# Substitutions in a minibinder against nucleoid-associated protein KJN90_12745

A proline flanked by two phenylalanines marks the C-terminal tail of the target, nucleoid-associated protein KJN90_12745 from Gammaproteobacteria. The modelled site joins this hydrophobic tail to two helical stretches bearing methionines.

Target sequence: MKQARDMQEQMKKAQEEALSNVVEGESGAGMVKITMNGRHDVKQVELAAGLLQEDKEVVEDLIAAAVNDAVRKIEDSNKEALSGMASGFKLPEGFKFPF

Starting binder sequence: SWRHLSREERERAARDARAQEEAVEVAIEIIELIDRQAPPGDPEGERLKRLVRPAAALATAPSGIEPEALLDFLRSLRRWVRDQ

Predicted complex (target, then binder):
Amino acid sequence: MKQARDMQEQMKKAQEEALSNVVEGESGAGMVKITMNGRHDVKQVELAAGLLQEDKEVVEDLIAAAVNDAVRKIEDSNKEALSGMASGFKLPEGFKFPF
Amino acid sequence: SWRHLSREERERAARDARAQEEAVEVAIEIIELIDRQAPPGDPEGERLKRLVRPAAALATAPSGIEPEALLDFLRSLRRWVRDQ
Repeated sequence: MKQARDMQEQMKKAQEEALSNVVEGESGAGMVKITMNGRHDVKQVELAAGLLQEDKEVVEDLIAAAVNDAVRKIEDSNKEALSGMASGFKLPEGFKFPF
Repeated sequence: SWRHLSREERERAARDARAQEEAVEVAIEIIELIDRQAPPGDPEGERLKRLVRPAAALATAPSGIEPEALLDFLRSLRRWVRDQ
């Protein structure tokens, strides 16, 4: 009973750690920077001062681009982490990674 | 439009949910197999758990990796562990 609960807690902790990864998405050569974690929580949005003088549509487009860049970086980070963890094993020929 | 999910989107979500549930089940089975086959604290066994747990966690999240692909990956790991 206690060992089964410990296993479930270990799985939950691993899940939380995998989803806690943080990246910085960018757009406009760094004019917009978005900090995002693996749950896709946006933790911070940073706008360069010069951007506030641009048209509203430009600002909106750059923010969307930075969000999408952050999401892509999270996805790439997940694939690289999985690949790196697996690289130390002598897996059989023909073993397929999920990407 | 985002006004509603299409039939195809709902069906894909259901398939993903089933794969997510099974991925967790397979991951737990792998961990139990490792614990049965290896001494407590065996470095290779512990290292494999550090691969298995995140793989299952990624299946249950919007990770950019298809849940069914992660499930197939875990099934392949289970087969490999069973053969050790």

The binder has 84 residues. Initially its first helix touches target M7, its second spans both helical stretches and reaches target F89, and the following loop and third helix lie against the tail.

Each effect comes from comparing predicted interfaces, so both structures and outcomes are computed, not measured. Every step modifies the parent sequence, meaning the best design up to that point.

## Step 1: I31→L + I65→V

Evaluated with I31→L + I65→V, the binder is predicted to bind more weakly than the parent sequence. In the parent, I31 on helix 1 contacts target M7, and loop residue I65 contacts target K79, P98 and F99. The variant cannot be placed reliably, so contacts do not explain why these conservative substitutions fare poorly. Neither is kept.

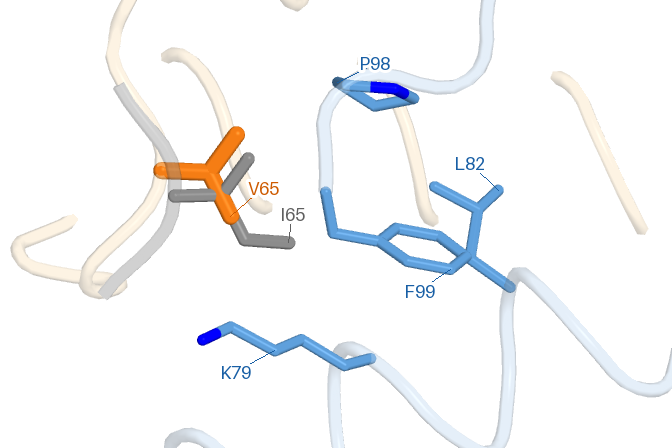
Binder I65→V, with the old side chain gray, the new one orange, and target K79, L82, P98 and F99 blue. Each close-up shows one of several predicted models, with close polar atoms joined by dashes; some don't hold up in repeat predictions, and the text doesn't count them.

## Step 2: E21→R + R53→G

Under E21→R + R53→G, interaction with the target is predicted to be favoured. Binder position 21, on helix 1, makes no persistent contact in either form. On helix 2, R53 hydrogen-bonds to target Q10 and rests against M11 and A14, whereas glycine only grazes M7 and M11. Binder V24 and A57 now reach target M11, suggesting that removing the long side chain lets the helices settle together. Both substitutions are carried forward.

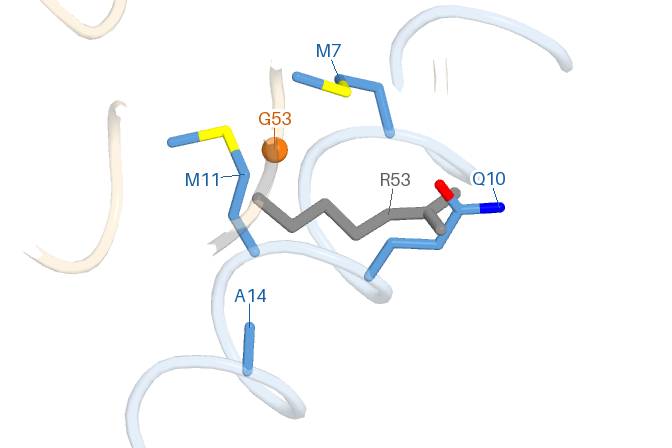
Binder R53→G with target M7, Q10, M11 and A14.

## Step 3: I28→M + G64→A

Introduced into this binder, I28→M + G64→A is a large setback for predicted binding. At this stage I28 on helix 1 has no stable target contact, and loop residue G64 only brushes target E75. Alanine may restrict a turn that needs glycine, but without a dependable model of the complex the cause remains open. Both are discarded.

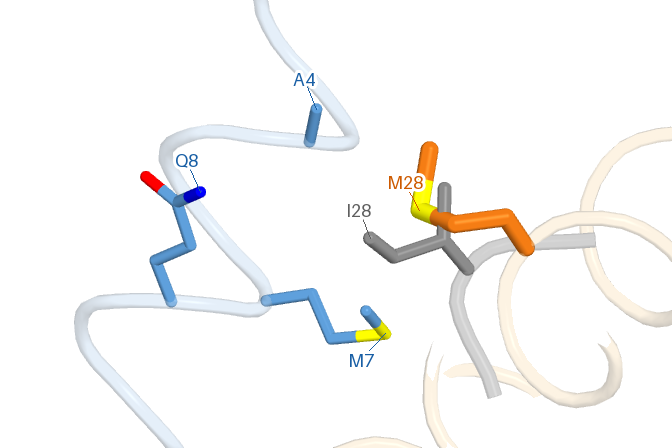
Binder I28→M with target A4, M7 and Q8.

## Step 4: P54→F + A61→Q

With P54→F + A61→Q, the binder is predicted to bind far more strongly than the parent sequence. On helix 2, P54 contacts target A14 and M85; phenylalanine keeps both and adds A81 and L82. The ring plausibly fills a hydrophobic gap between the target helices, and removing proline may also regularize the binder helix. Loop position 61 only skims target Q15 before and after, although its contribution is not separated. Both substitutions are kept.

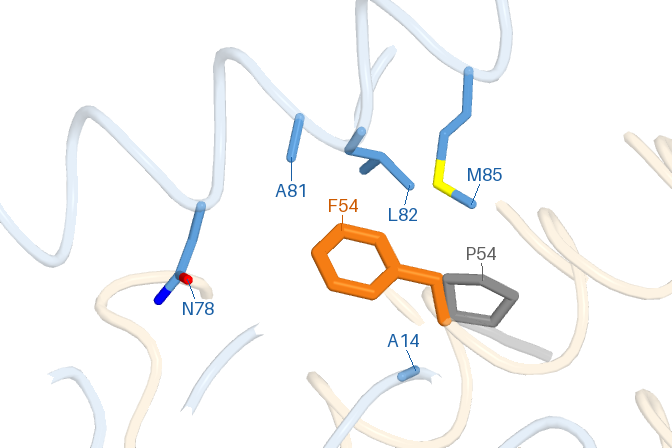
Binder P54→F with target A14, N78, A81, L82 and M85.

## Step 5: E46→M + G53→A

Under E46→M + G53→A, the modelled interaction is essentially unaffected. On helix 2, position 46 loses a marginal contact with target Q10, while A53 rests on M7 and Q10 where glycine made only glancing contacts. Lost contacts from binder I31 to target D6 and binder K49 to target Q10 may offset that gain. The parent sequence stands.

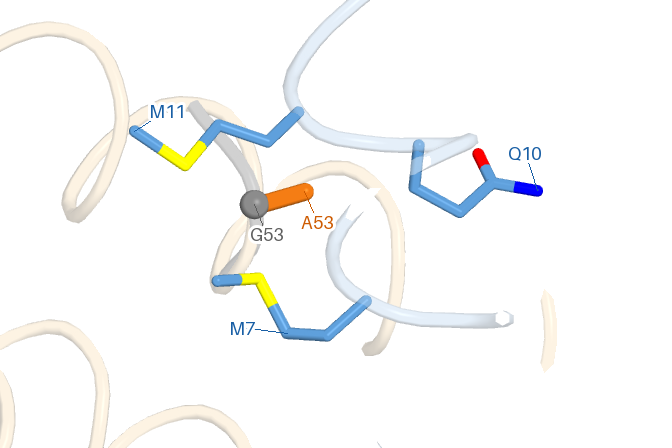
Binder G53→A with target M7, Q10 and M11.

## Step 6: S63→Y + F73→Y

Introducing S63→Y + F73→Y is a setback for predicted binding. Loop position 63 trades a backbone hydrogen bond with target N78 for contact with L19. On helix 3, Y73 keeps the target partners of F73: L82, F95, F97 and P98. The cost could lie in the lost bond or in a hydroxyl placed among nonpolar groups. Neither is retained.

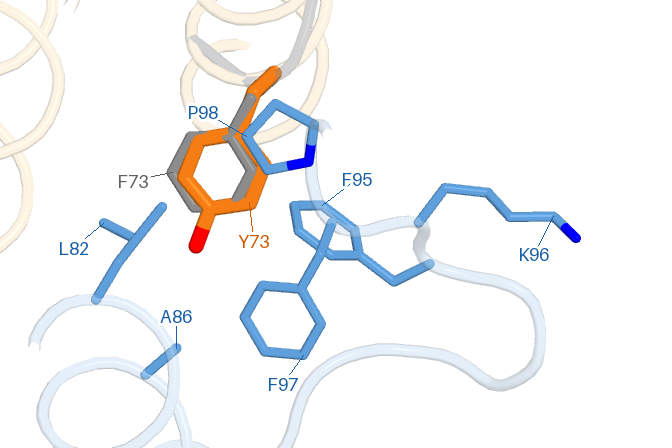
Binder F73→Y with target L82, F95, F97 and P98.

## Step 7: G53→R + F54→P

Evaluated with G53→R + F54→P, the binder is expected to bind far more weakly than the parent sequence. Restoring these two starting residues of helix 2 removes the ring that bridges target A14, A81, L82 and M85 and returns bulk beside Q10 and M11. No reliable arrangement emerges, but the outcome agrees with steps 2 and 4. The reversal is dropped.

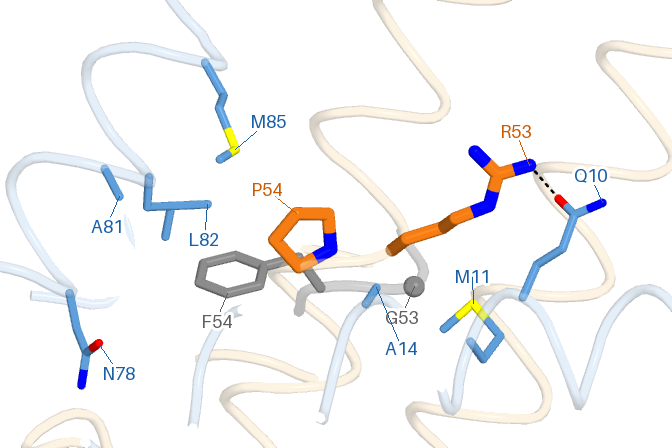
Binder G53→R + F54→P with target Q10, M11, A14, A81, L82 and M85.

## Step 8: K49→I + F54→Y

Under K49→I + F54→Y, interaction is predicted to be disfavoured. On helix 2, I49 contacts target M7 and Q10 but cannot form the salt bridge that lysine makes with D6. Binder Y54 keeps target A81, L82 and M85 while exchanging A14 for A18. Either the lost charge pair or the added hydroxyl could be responsible, and both substitutions are set aside.

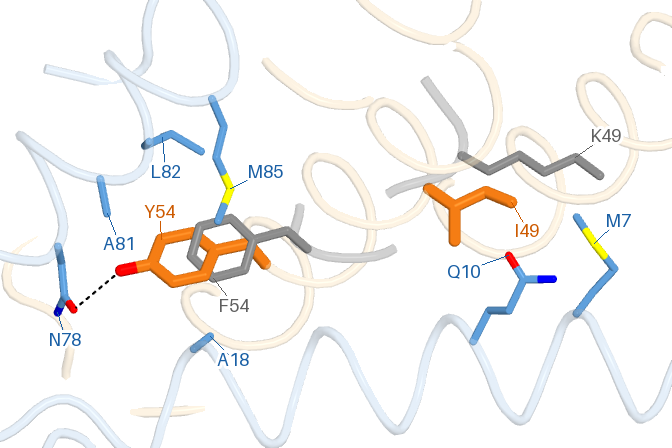
Binder K49→I + F54→Y with target M7, Q10, A18, A81, L82 and M85.

## Step 9: A69→G + L77→K

Introduced into helix 3, A69→G + L77→K is a large setback for computed binding. Binder A69 rests on target P98, and binder L77 on target F95; their replacements make only faint contacts. Glycine probably removes packing and loosens the helix, while lysine brings a charge to a hydrophobic surface. Neither is kept.

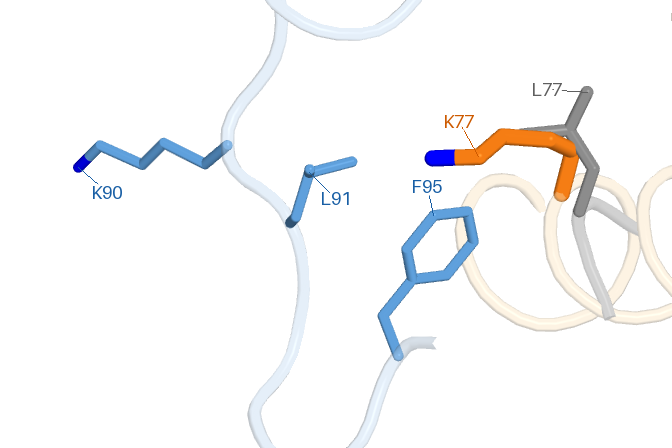
Binder L77→K with target K90, L91 and F95.

## Step 10: A27→E + T60→V

With A27→E + T60→V, the binder is predicted to bind about as strongly as the parent sequence. Position 27 on helix 1 shifts from target M7 to M11, while position 60 on helix 2 leaves M11 and just reaches Q15. Helix 1 loses contacts with target Q3, A4 and M7, but new ones with M11, Q15 and A18 elsewhere in the binder may compensate. The parent is retained.

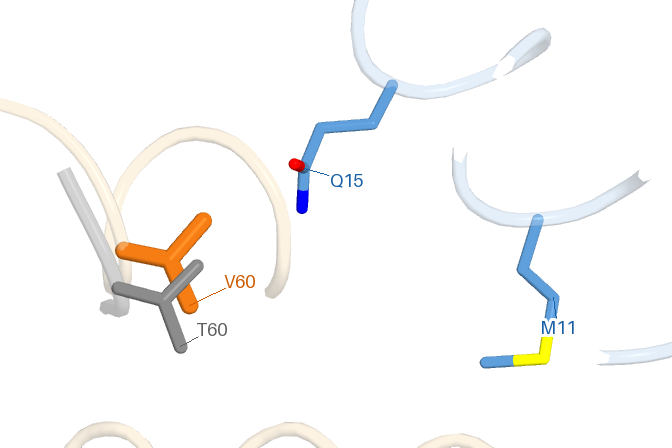
Binder T60→V with target M11 and Q15.

## Step 11: A55→F + T60→M

Under A55→F + T60→M, the modelled interaction is strongly disfavoured. On helix 2, F55 reaches target L82 and P98 where alanine scarcely met L82, and M60 preserves the contact with target M11. However, binder S63 loses its backbone hydrogen bond to target N78, and binder I65 leaves target K79. The added bulk may displace the neighbouring loop. Both are rejected.

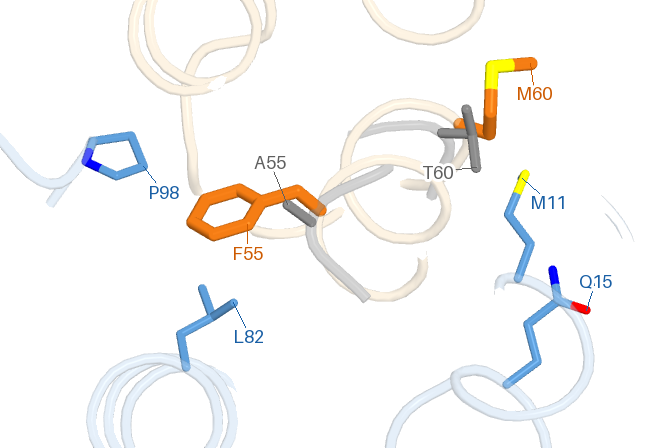
Binder A55→F + T60→M with target M11, Q15, L82 and P98.

## Step 12: E32→K + F73→H

Introducing E32→K + F73→H is a major setback for predicted binding. Position 32 on helix 1 loses its contact with target Q3. Binder H73 stays on the tail and hydrogen-bonds to the backbone of target K96, but no longer reaches L82. A smaller, polar ring may link the tail and helix less well. The parent sequence is unchanged.

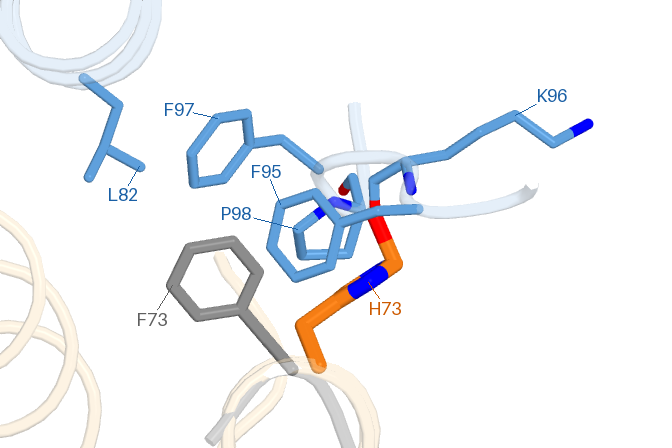
Binder F73→H with target L82, F95, K96, F97 and P98.

## Step 13: I28→F + F73→H

Evaluated with I28→F + F73→H, the binder is predicted to bind far more weakly than the parent sequence. Binder I28 by now contacts target Q3, A4 and M7, of which phenylalanine keeps only M7. Binder H73 again bonds to the target K96 backbone, this time losing both L82 and F95. Reduced packing at either position could contribute, and neither substitution is kept.

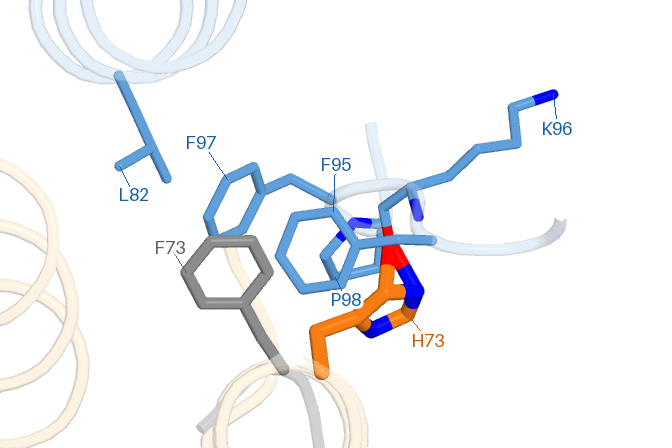
Binder F73→H beside target L82 and F95 through P98.

## Step 14: E32→R + F73→Q

Under E32→R + F73→Q, interaction is expected to be strongly disfavoured. Binder position 32 moves from target Q3 to M7. Binder Q73 gains the hydrogen bond to the target K96 backbone but gives up L82 and P98, again suggesting that this bond is a poor exchange for nonpolar packing. Both are discarded.

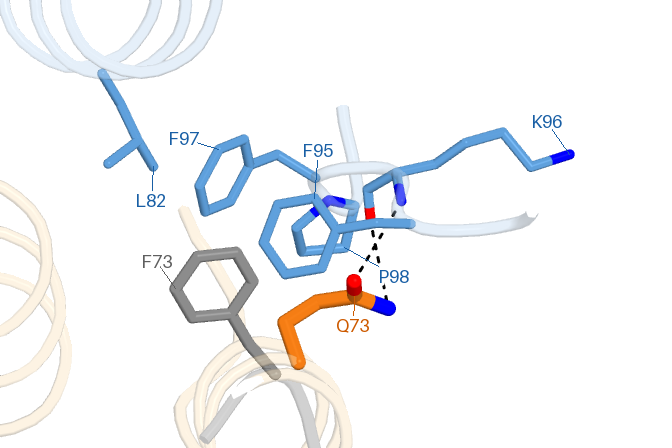
Binder F73→Q with target L82, F95, K96, F97 and P98.

## Step 15: A27→E + F73→V

Introduced together, A27→E + F73→V is a large setback for modelled binding. Binder E27 shifts from target M7 to M11, as in the neutral step 10, which casts suspicion on V73. Valine retains target F95, F97 and P98 but falls short of L82, so hydrophobicity without reach appears insufficient. The parent sequence stands.

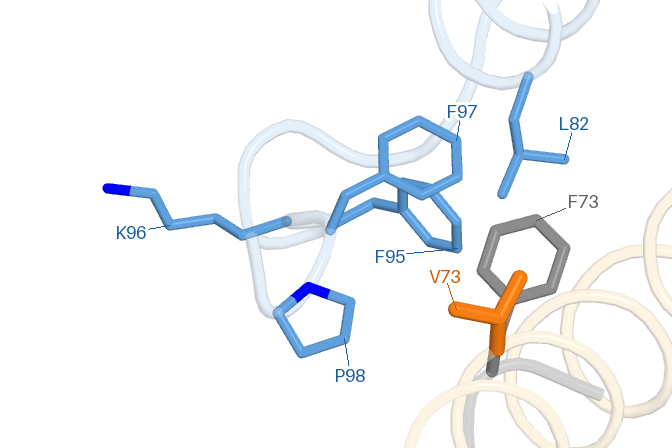
Binder F73→V with target L82, F95, K96, F97 and P98.

## Step 16: L48→V + W80→F

With L48→V + W80→F, the binder is predicted to bind more weakly than the parent sequence. Position 48 on helix 2 contacts target F89 in both forms. On helix 3, W80 covers target F89 through P92 and hydrogen-bonds to the K90 backbone. Phenylalanine, smaller and lacking the indole NH, keeps only packing with K90 and P92, which may explain the decline. Neither is retained.

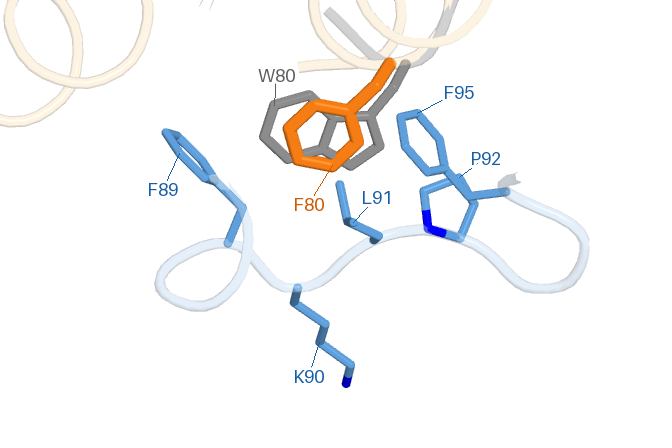
Binder W80→F with target F89, K90, L91, P92 and F95.

## Step 17: K49→Y + L70→K

Under K49→Y + L70→K, the computed interaction is strongly disfavoured. Binder Y49 contacts target M7 in place of Q10 and forfeits the D6 salt bridge. On helix 3, K70 hardly reaches target P98, against which leucine sat. The binder also shifts on the target, perhaps because two separate anchors loosen at once. Both are dropped.

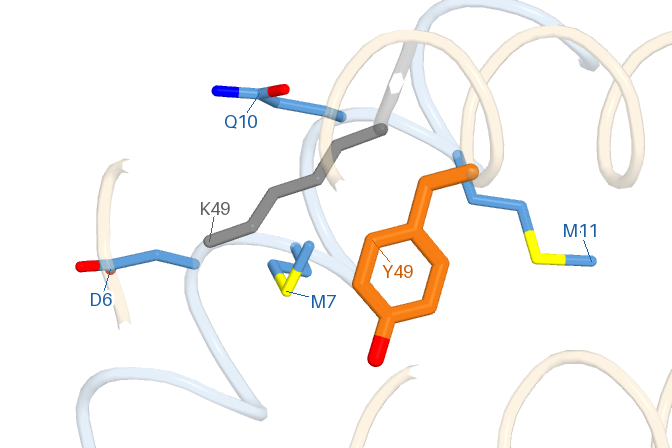
Binder K49→Y with target D6, M7, Q10 and M11.

## Step 18: A27→I + E32→Q

Introduced into helix 1, A27→I + E32→Q is a large setback for predicted binding. Binder position 27 moves from target M7 to M11, and position 32 loses target Q3. A similar rearrangement of helix 1 is tolerated in step 10, so the contacts do not clearly explain the size of the loss. Neither is kept.

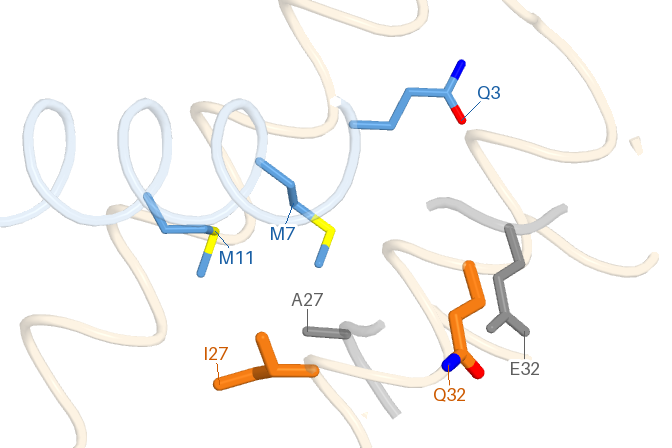
Binder A27→I + E32→Q with target Q3, M7 and M11.

## Step 19: A57→V + T60→V

Evaluated with A57→V + T60→V, the binder is predicted to bind more strongly than the parent sequence. On helix 2, A57 contacts only target M11, whereas valine also reaches A14 and Q15. Binder position 60 loosens its contact with M11. Since T60→V also appears in the neutral step 10, fuller packing at 57 is the likelier cause, though it is never tested alone. Both are carried forward.

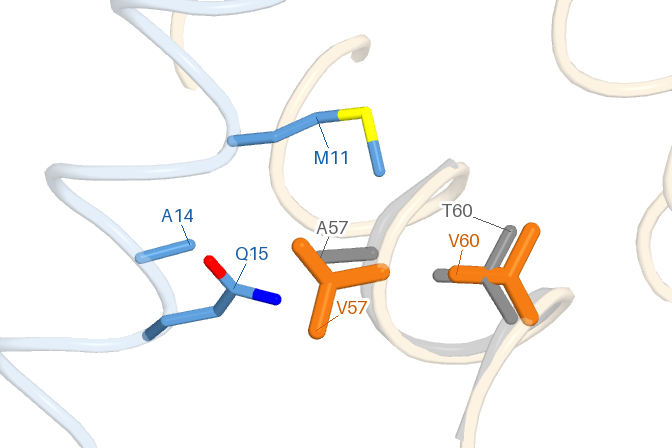
Binder A57→V + T60→V with target M11, A14 and Q15.

## Combined substitutions: E21→R + R53→G + P54→F + A57→V + T60→V + A61→Q

The best design overall comes from step 19. Its interface is modelled with confidence, and it is predicted to bind far more strongly than the starting binder.

Final binder sequence: SWRHLSREERERAARDARAQREAVEVAIEIIELIDRQAPPGDPEGERLKRLVGFAAVLAVQPSGIEPEALLDFLRSLRRWVRDQ

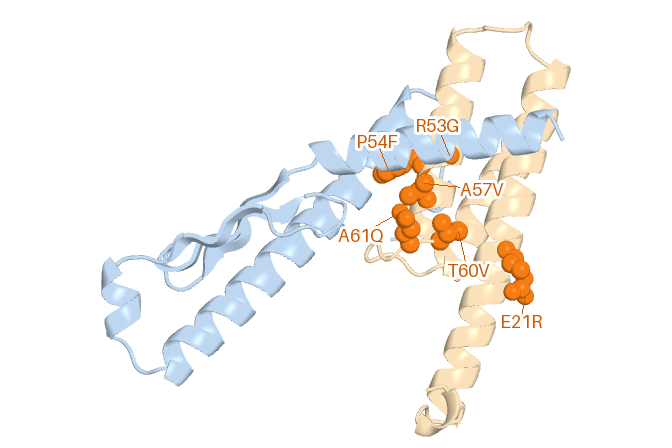
The final complex, with the target pale blue, the binder pale orange and side chains that differ from the start as orange spheres.

## What the predictions favour against this target

Because substitutions come in pairs, preferences at single positions are inferences. The predictions favour two binder phenylalanines that share target L82: F54 bridges the target helices, and F73 links one of them to F95, F97 and P98 in the tail. Every variant replacing either fares worse, even with tyrosine. Near target M11 and A14, the favoured binder has glycine or alanine at 53 and a compact hydrophobic valine at 57.

Along the tail, the predictions favour nonpolar binder residues at 65, 69, 70 and 77, with tryptophan at 80 supplying both packing and a hydrogen bond. On helix 1, binder A27, I28 and I31 surround target M7, and E32 meets target Q3. Two polar links appear worth preserving: binder K49 to target D6, and the binder S63 backbone to target N78.

The predictions argue against arginine at binder position 53, proline at 54, lysine at 70 or 77, polar or shortened side chains at 73, and added bulk at 55 and 60 together.